Scientist: What surface of the target does the binder cover?

Colleague: Mainly a hydrophobic, proline-rich loop, along with a neighbouring helix, strand edges and an acidic loop. The target is an ASCH domain-containing protein from an unclassified Cellulomonas.

Scientist: The target sequence is: MSETVDDGELSRFWAAAQGHEGLGSFDVVMGETPSGAVPPPAWSFGDSPQLADELLAHVLSGAKTATSTALWEFEAGGEELPEVGSAAILLDGGGHPRAFIRTTSVRVVPFGEVDEEFAAAEGEGDGSLAAWRTSHEEYFRRRAADDGGQPFSEDLPVVLEEFELRYPDASTR

Our 68-residue starting minibinder is: SLFEGFRFLTKEERKAIFRAARDNFGRPRQRAWLRKMLKRAIREAKNEEEKALYEEVYEEMEEVFAER

Predicted complex (target, then binder):
């Protein structure tokens, strides 16, 4: 219950996102029945409301176009990995929908093989690989400790997802 | 709930909505999400009519996602 977004708010956000996209693209035929459209999955970044707000702000500014998750977190949650073309609604730290994104790339690599280009795309800190490695090692160690997940190592499989912000429009060019 | 308005739709219309979602949002993750949302809708239904509707909608969703 505490993790659920308000259904009305989610529905209103999704209706706006569909309209902005000019979309009826996935169901112009069905757009005539407002109660008939179902939204894509909604979720938030990180492991705290504060981190969720921070990372979402980077998406909304255009600085963040990628996210990384330890593979074991999908396995432990019984969740499927995203695919190219997957859609999602991003929630802020208060559980309110704020962004619609689409996945453009997915790969699984060992932590130690994450490169500078991906680190820059993830848009955190100064954007460098060194900063990325420091912050993400800390994060993945905390996640493993909190949930009894796979201990951190340079071989830790990490799901690297890149995405586009589709709604709202970026606030800067 | 997200599915309240489905009572005004035919079975064919509901399935068309689910096919659109299946085909446009990432099939495995969309299926898992819809299961979660429909199970919640069933659990939180306010009366027997609403519960029966959401159970019917749940089965229709699963039929769609089982199609090739």
């Amino acid at each position: 219950m505490s993790e659920t977004v308000d259904d009305g708010e989610l529905s209103r956000f999704w209706a706006a996102a569909q309209g902005h996209e000019g979309l009826g693209s996935f169901d112009v035929v069905m757009g005539e029945t407002p109660s008939g459209a179902v939204p894509p999955p909604a979720w938030s970044f990180g492991d705290s409301p504060q981190l969720a707000d921070e990372l979402l702000a980077h998406v909304l500014s255009g600085a963040k176009t990628a996210t990384s998750t330890a593979l074991w977190e999908f396995e432990a949650g019984g969740e499927e990995l995203p695919e190219v073309g997957s859609a999602a609604i991003l929630l802020d730290g208060g559980g309110h929908p704020r962004a619609f994104i689409r996945t453009t790339s997915v790969r699984v690599v060992p932590f130690g093989e994450v490169d500078e280009e991906f680190a820059a795309a993830e848009g955190e800190g100064d954007g460098s690989l060194a900063a990325w490695r420091t912050s993400h090692e800390e994060y993945f160690r905390r996640r493993a400790a909190d949930d009894g997940g796979q201990p951190f190592s340079e071989d830790l499989p990490v799901v690297l997802e890149e995405f586009e912000l589709r709604y709202p429009d970026a606030s800067t060019r | 709930s997200l599915f309240e308005g489905f009572r005004f739709l035919t079975k064919e219309e509901r399935k068309a909505i689910f096919r659109a979602a299946r085909d446009n949002f990432g099939r495995p993750r969309q299926r898992a999400w819809l299961r979660k949302m429909l199970k919640r809708a069933i659990r939180e239904a306010k009366n027997e009519e609403e519960k029966a509707l959401y159970e019917e909608v749940y089965e229709e969703m699963e039929e769609v996602f089982a199609e090739r």

How are its mutants judged?

Colleague: Structures and binding effects alike are computed, not measured. Each mutant is built on the best design so far, the incumbent, and compared with it.

Scientist: Binder P28 rests against target E80 and E83, and Q30 hydrogen-bonds to the target's P39 backbone. Do P28N and Q30M tighten or loosen binding?

Colleague: They tighten it, by the look of the prediction, and both are carried forward. N28 hydrogen-bonds to target E83, M30 packs against target P40, and binder W33 takes over the bond to P39. An amide plausibly suits the acidic loop and methionine the prolines, though neither substitution is tested alone.

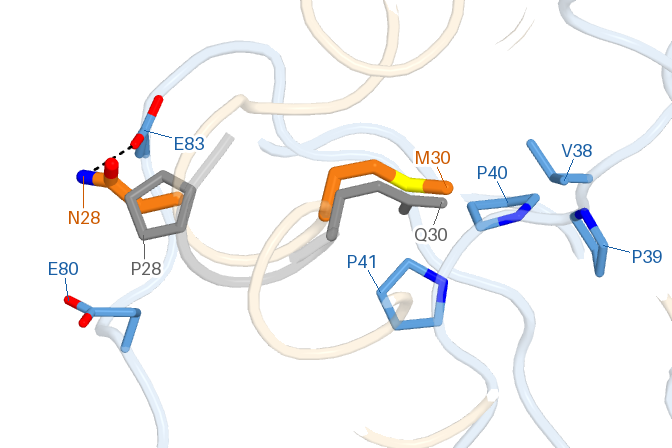
P28N and Q30M near target P39, P40, E80 and E83, with old side chains gray, new ones orange and target residues blue. In every panel, a dashed line is a polar contact in that particular model; the discussion ignores those that don't recur across predictions.

Scientist: Binder I17 touches target P34, A37 and V38, K36 forms a salt bridge with target E3, R27 grazes target E83, and E13 has no steady partner. How do E13K, I17L, R27N and K36E affect the bound state?

Colleague: It is predicted to be greatly destabilised, with no reliable placement of the binder. K36E could repel target E3, but the four substitutions cannot be separated.

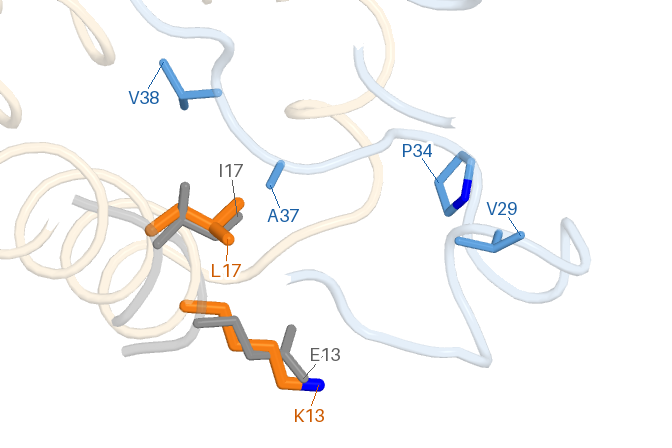
I17L and E13K, with target P34, A37 and V38.

Scientist: Binder S1 only brushes target D7. Does S1K bind more tightly than the incumbent?

Colleague: No, less tightly in the model. Lysine also just brushes D7, forming no salt bridge, while binder L2 loses D7 and binder F6 and I17 lose target V38. The substitution may unsettle the nearby packing.

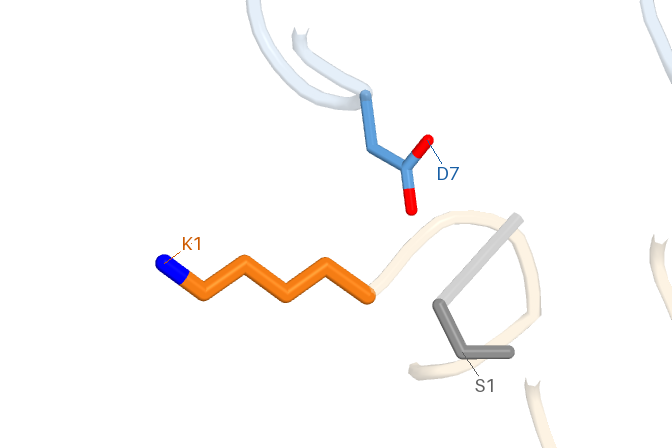
S1K beside target D7.

Scientist: In the binder's second helix, I17 meets target P34, A37 and V38, and A20 skims P34. Is I17V with A20E a gain-of-binding mutant?

Colleague: No, predicted binding is neutral, so the incumbent stays. V17 sits against target G36 and V38, and E20 hydrogen-bonds to the target's G24 backbone. Binder K36 loses its salt bridge, so gains and losses may cancel.

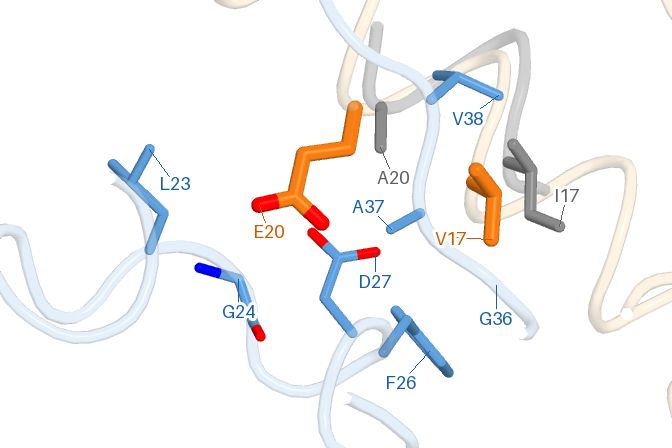
I17V and A20E, with target G24, G36 and V38.

Scientist: Binder R29 lies along target E80, L81 and P82. True or false: R29L would cost some binding.

Colleague: True, binding is predicted to fall. Leucine keeps E80 and P82 but loses L81. Arginine's length and positive charge probably suit this acidic loop better.

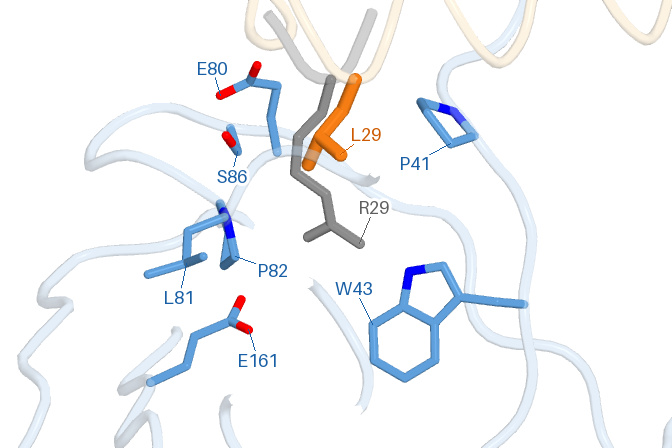
R29L near target E80, L81 and P82.

Scientist: Binder L2 contacts target D7 and P39, and L34 contacts target V38. With L2K and L34F, is binding increased, decreased or unchanged?

Colleague: Sharply decreased in the prediction, which finds no trustworthy arrangement. Lysine may spoil a nonpolar contact, or phenylalanine may crowd V38, or both.

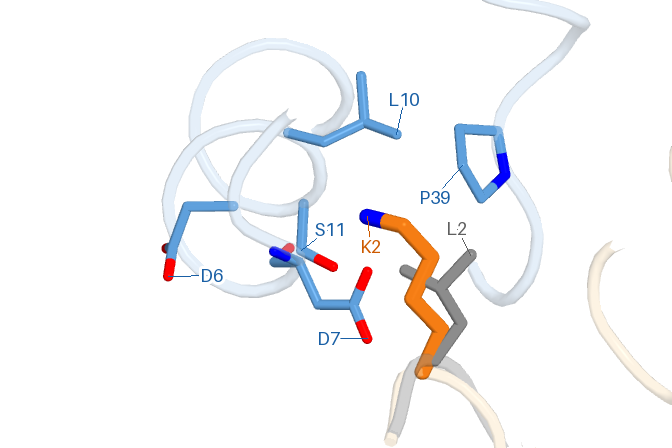
L2K laid onto the earlier design's pose, near target D7 and P39.

Scientist: Binder A21, in the second helix, has only a glancing contact with target V38. Does A21P tighten or loosen binding?

Colleague: It loosens it severely in the model, leaving the binder's position uncertain. Proline lacks the backbone NH that a helix needs, so it likely distorts this segment.

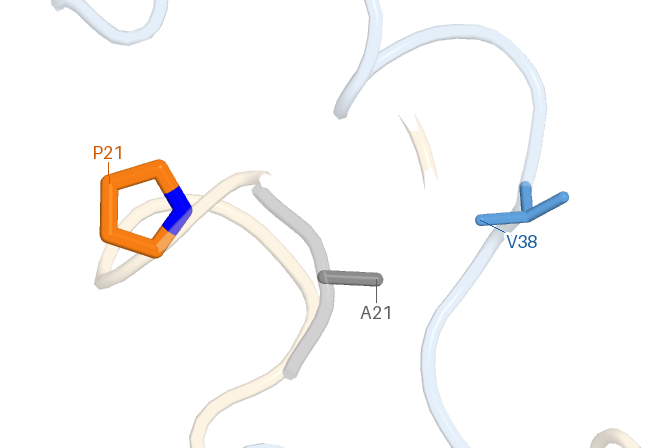
A21P laid onto the earlier design's pose, beside target V38.

Scientist: Binder F25 nestles among target W14, P40, A87 and R102, bonding backbone to backbone with A87, and binder M30 touches P40. What do F25D and M30V do to the bound state?

Colleague: They are predicted to destabilise it heavily, and no convincing complex emerges. Burying aspartate in a largely hydrophobic pocket should be costly, though the shorter valine may contribute.

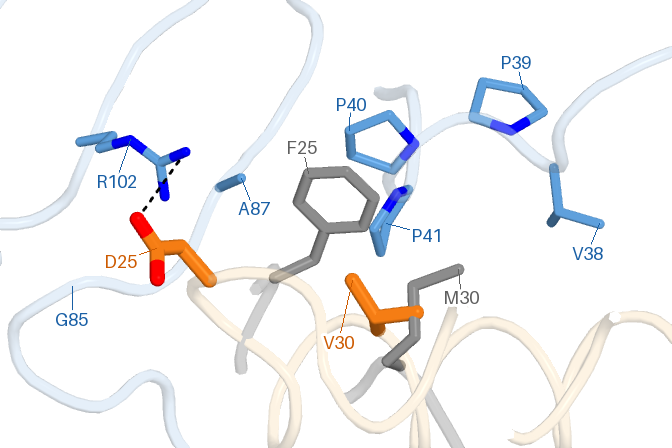
F25D and M30V, with target P40, A87 and R102.

Scientist: Take I17V alone, where the binder's isoleucine meets target P34, A37 and V38. Does it bind more tightly than the incumbent?

Colleague: No, about as tightly in the prediction, and it is not kept. Valine touches V38 and the target's own M30, so a smaller branched side chain seems adequate. Binder K36 again loses its salt bridge, suggesting that bridge matters little.

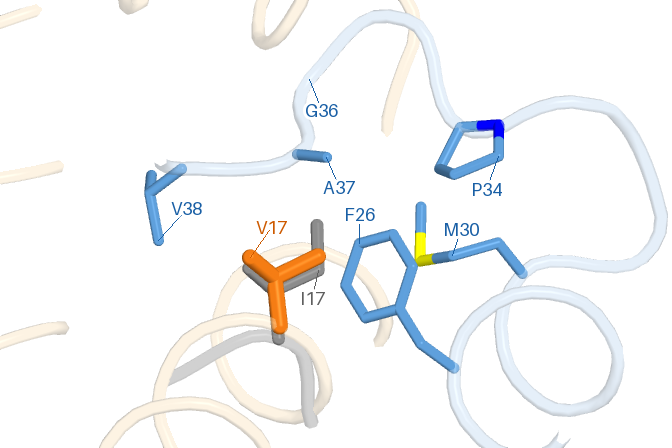
I17V near target M30, P34, A37 and V38.

Scientist: Binder F25 occupies the pocket of target W14, P40, A87 and R102. Is F25M a gain-of-binding mutant?

Colleague: Yes, it gains predicted binding and becomes the incumbent. Methionine keeps W14, P40 and the backbone bond to A87, while binder R29 gains a hydrogen bond to the target's E80 backbone. A flexible hydrophobic chain may let the neighbouring helix settle better than a rigid ring does.

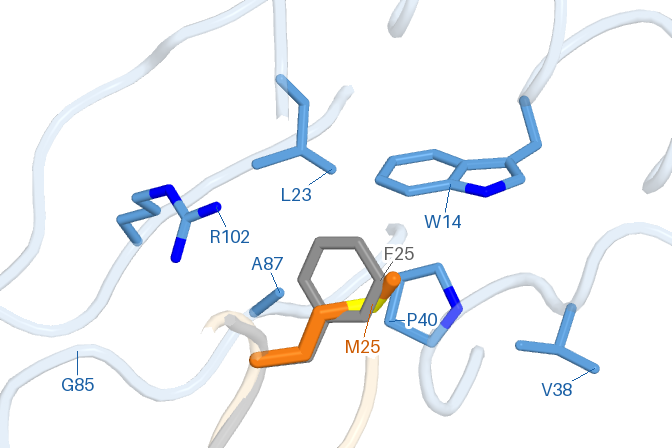
F25M among target W14, P40, A87 and R102.

Scientist: Binder N24 bonds through its backbone to target R102, M25 fills the pocket, and M30 touches target P40. Binder W33 lies on target P40 and P41 and hydrogen-bonds to P39. True or false: N24Q, M25F, M30Q and W33F together would cost binding.

Colleague: True, and the predicted loss is large. Q24 keeps its bond, F25 stays in the pocket and Q30 bonds to P39. F33 still covers the prolines but cannot donate a hydrogen bond, and binder R29 lets go of target E80. Those losses may matter, but no single substitution can be blamed.

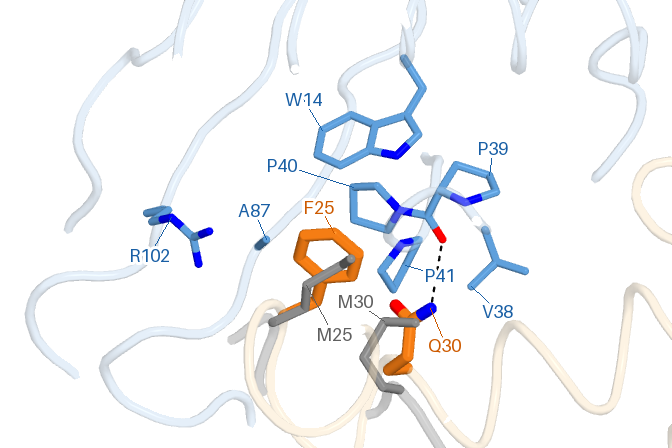
M25F and M30Q, with target W14, P39, P40 and A87.

Scientist: Binder I17 now touches target V38 and A20 touches target F26, while R43 and M61 have no lasting target contact. Classify binding with I17V, A20E, R43K and M61F.

Colleague: Increased, according to the model, and all four are carried forward. V17 spans target G36, A37 and V38, E20 bonds to the target's G24 backbone, and K43 and F61 make no steady contact. The first two were neutral earlier, so the gain may depend on binder M25 or on indirect effects of the other two. The contacts don't settle it.

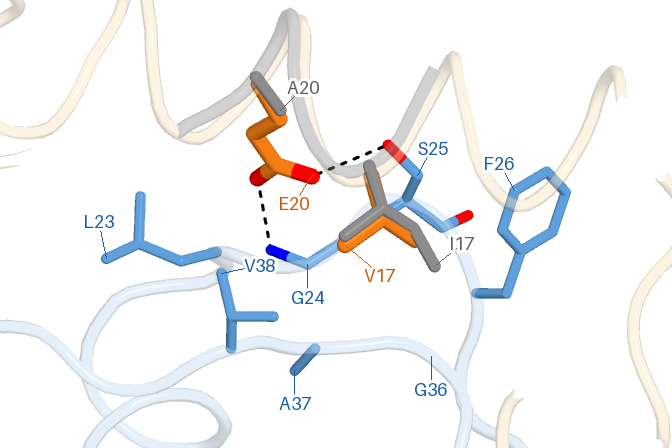
I17V and A20E, with target G24, G36, A37 and V38.

Scientist: Neither binder E4 nor L53 consistently touches the target. Do E4S and L53F tighten or loosen binding?

Colleague: Seemingly neither, in the prediction, so the incumbent stands. S4 merely grazes target T33 and F53 has no steady partner, presumably leaving the interface much as it was.

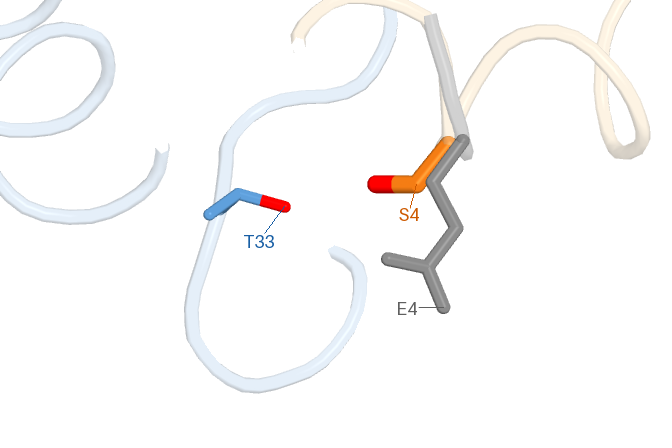
E4S near target T33.

Scientist: Binder A32 brushes target E80, and A52 makes no regular contact. How do A32S and A52K affect the bound state?

Colleague: The modelled state is essentially unaltered, and neither is kept. S32 skims target G78 and E80, and K52 finds no partner. Both seem too peripheral to matter.

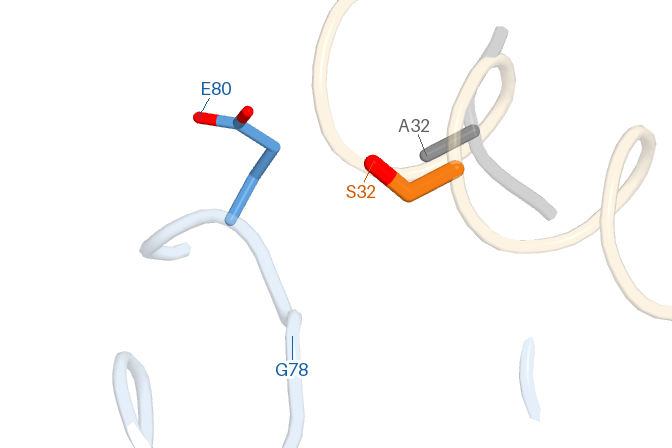
A32S near target G78 and E80.

Scientist: Does A32S alone, at that light contact with target E80, bind more tightly than the incumbent?

Colleague: No, just as tightly by prediction, and it too is dropped. The hydroxyl gains no hydrogen bond to E80, which probably explains why it adds nothing.

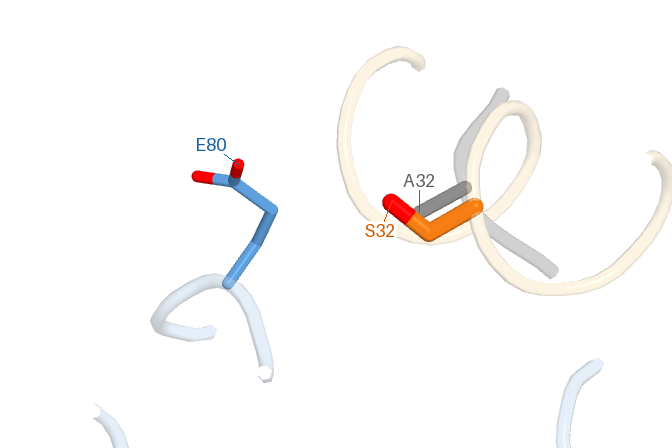
A32S beside target E80.

Scientist: Binder M25 contacts target W14, P40 and A87, and W33 covers target P40 and P41 while bonding to P39. Is M25F with W33F a gain-of-binding mutant?

Colleague: No, it loses a great deal of predicted binding. Both rings still pack, but the P39 bond disappears and binder R29 loses target E80 and L81, pairing with target E161 instead. Phenylalanine at 25 was only plainly behind methionine before, so W33F probably adds to the damage, though it is not isolated.

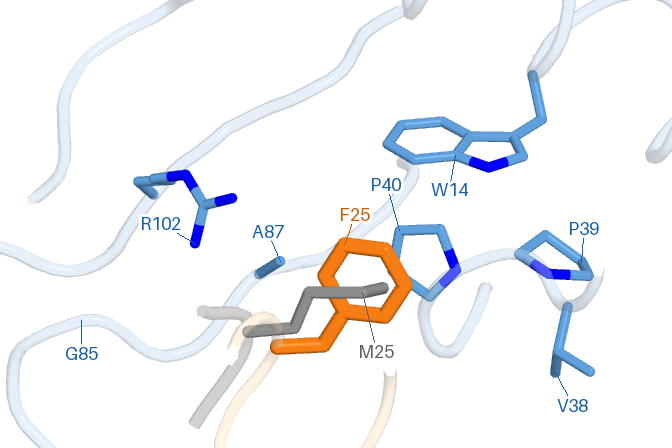
M25F among target W14, P39, P40 and A87.

Scientist: Now combine V17I and M30Q with M25F and W33F. Binder V17 touches target G36 to V38, M30 touches P40, and M25 and W33 hold the pocket and prolines. True or false: this would cost binding.

Colleague: True, the modelled loss is again large. I17 keeps target A37 and V38, and Q30 supplies a bond to P39, yet binder R29 still loses E80 and L81. Replacing tryptophan's hydrogen bond from another position apparently isn't enough.

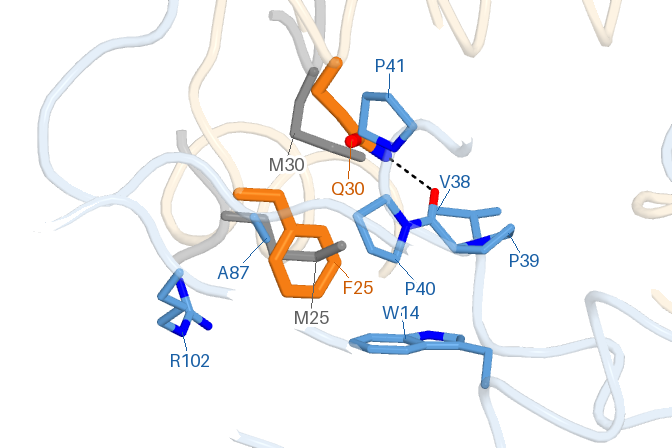
M25F and M30Q, with target W14, P39, P40 and A87.

Scientist: Binder L2 rests on target D7 and P39, and V17 on target G36, A37 and V38. Classify binding with L2Y and V17T.

Colleague: Decreased, in the prediction. Y2 hydrogen-bonds to D7 and adds target L10, while T17 bonds to the G36 backbone but loses A37. New polar bonds may not repay the cost of stripping water from hydroxyls, though either substitution could be responsible.

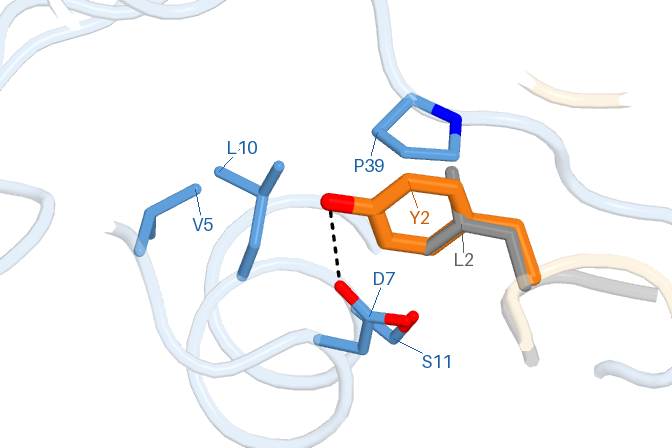
L2Y near target D7, L10 and P39.

Scientist: Which design is best overall?

Colleague: The one carrying I17V, A20E, F25M, P28N, Q30M, R43K and M61F, predicted to bind far better than the start. Its sequence is: SLFEGFRFLTKEERKAVFREARDNMGRNRMRAWLRKMLKRAIKEAKNEEEKALYEEVYEEFEEVFAER

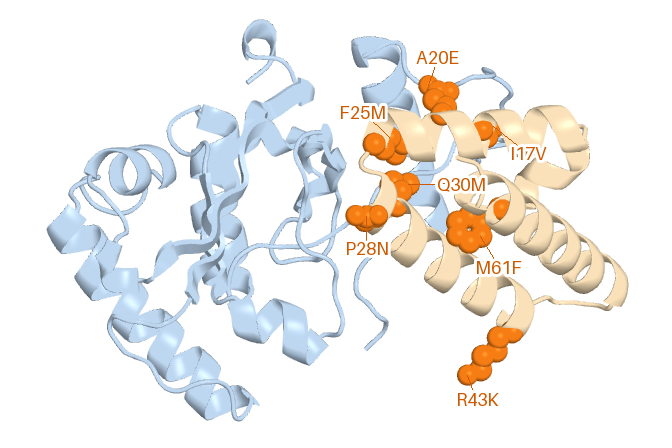
The final complex, target pale blue and binder pale orange, with side chains that differ from the start as orange spheres.

Scientist: So what does this target want from a binder?

Colleague: The predictions favor hydrophobic cover for target V38 and the prolines after it, from binder L2, F3, F6, M30, L34 and valine or isoleucine at 17. Tryptophan at 33 offers both packing and a hydrogen bond to target P39. In the pocket by target W14 and A87, they prefer methionine at binder position 25 to phenylalanine.

Around that patch they favor polar partners: binder N28 and R29 at the target's acidic loop, E20 at target G24, the N24 backbone at target R102, and R40 at target D7. They disfavor proline at binder 21, lysine at 1 and leucine at 29. Less certainly, because these came with other substitutions, they argue against charge at 2 or 25, phenylalanine at 33 or 34, and hydroxyls at 2 or 17.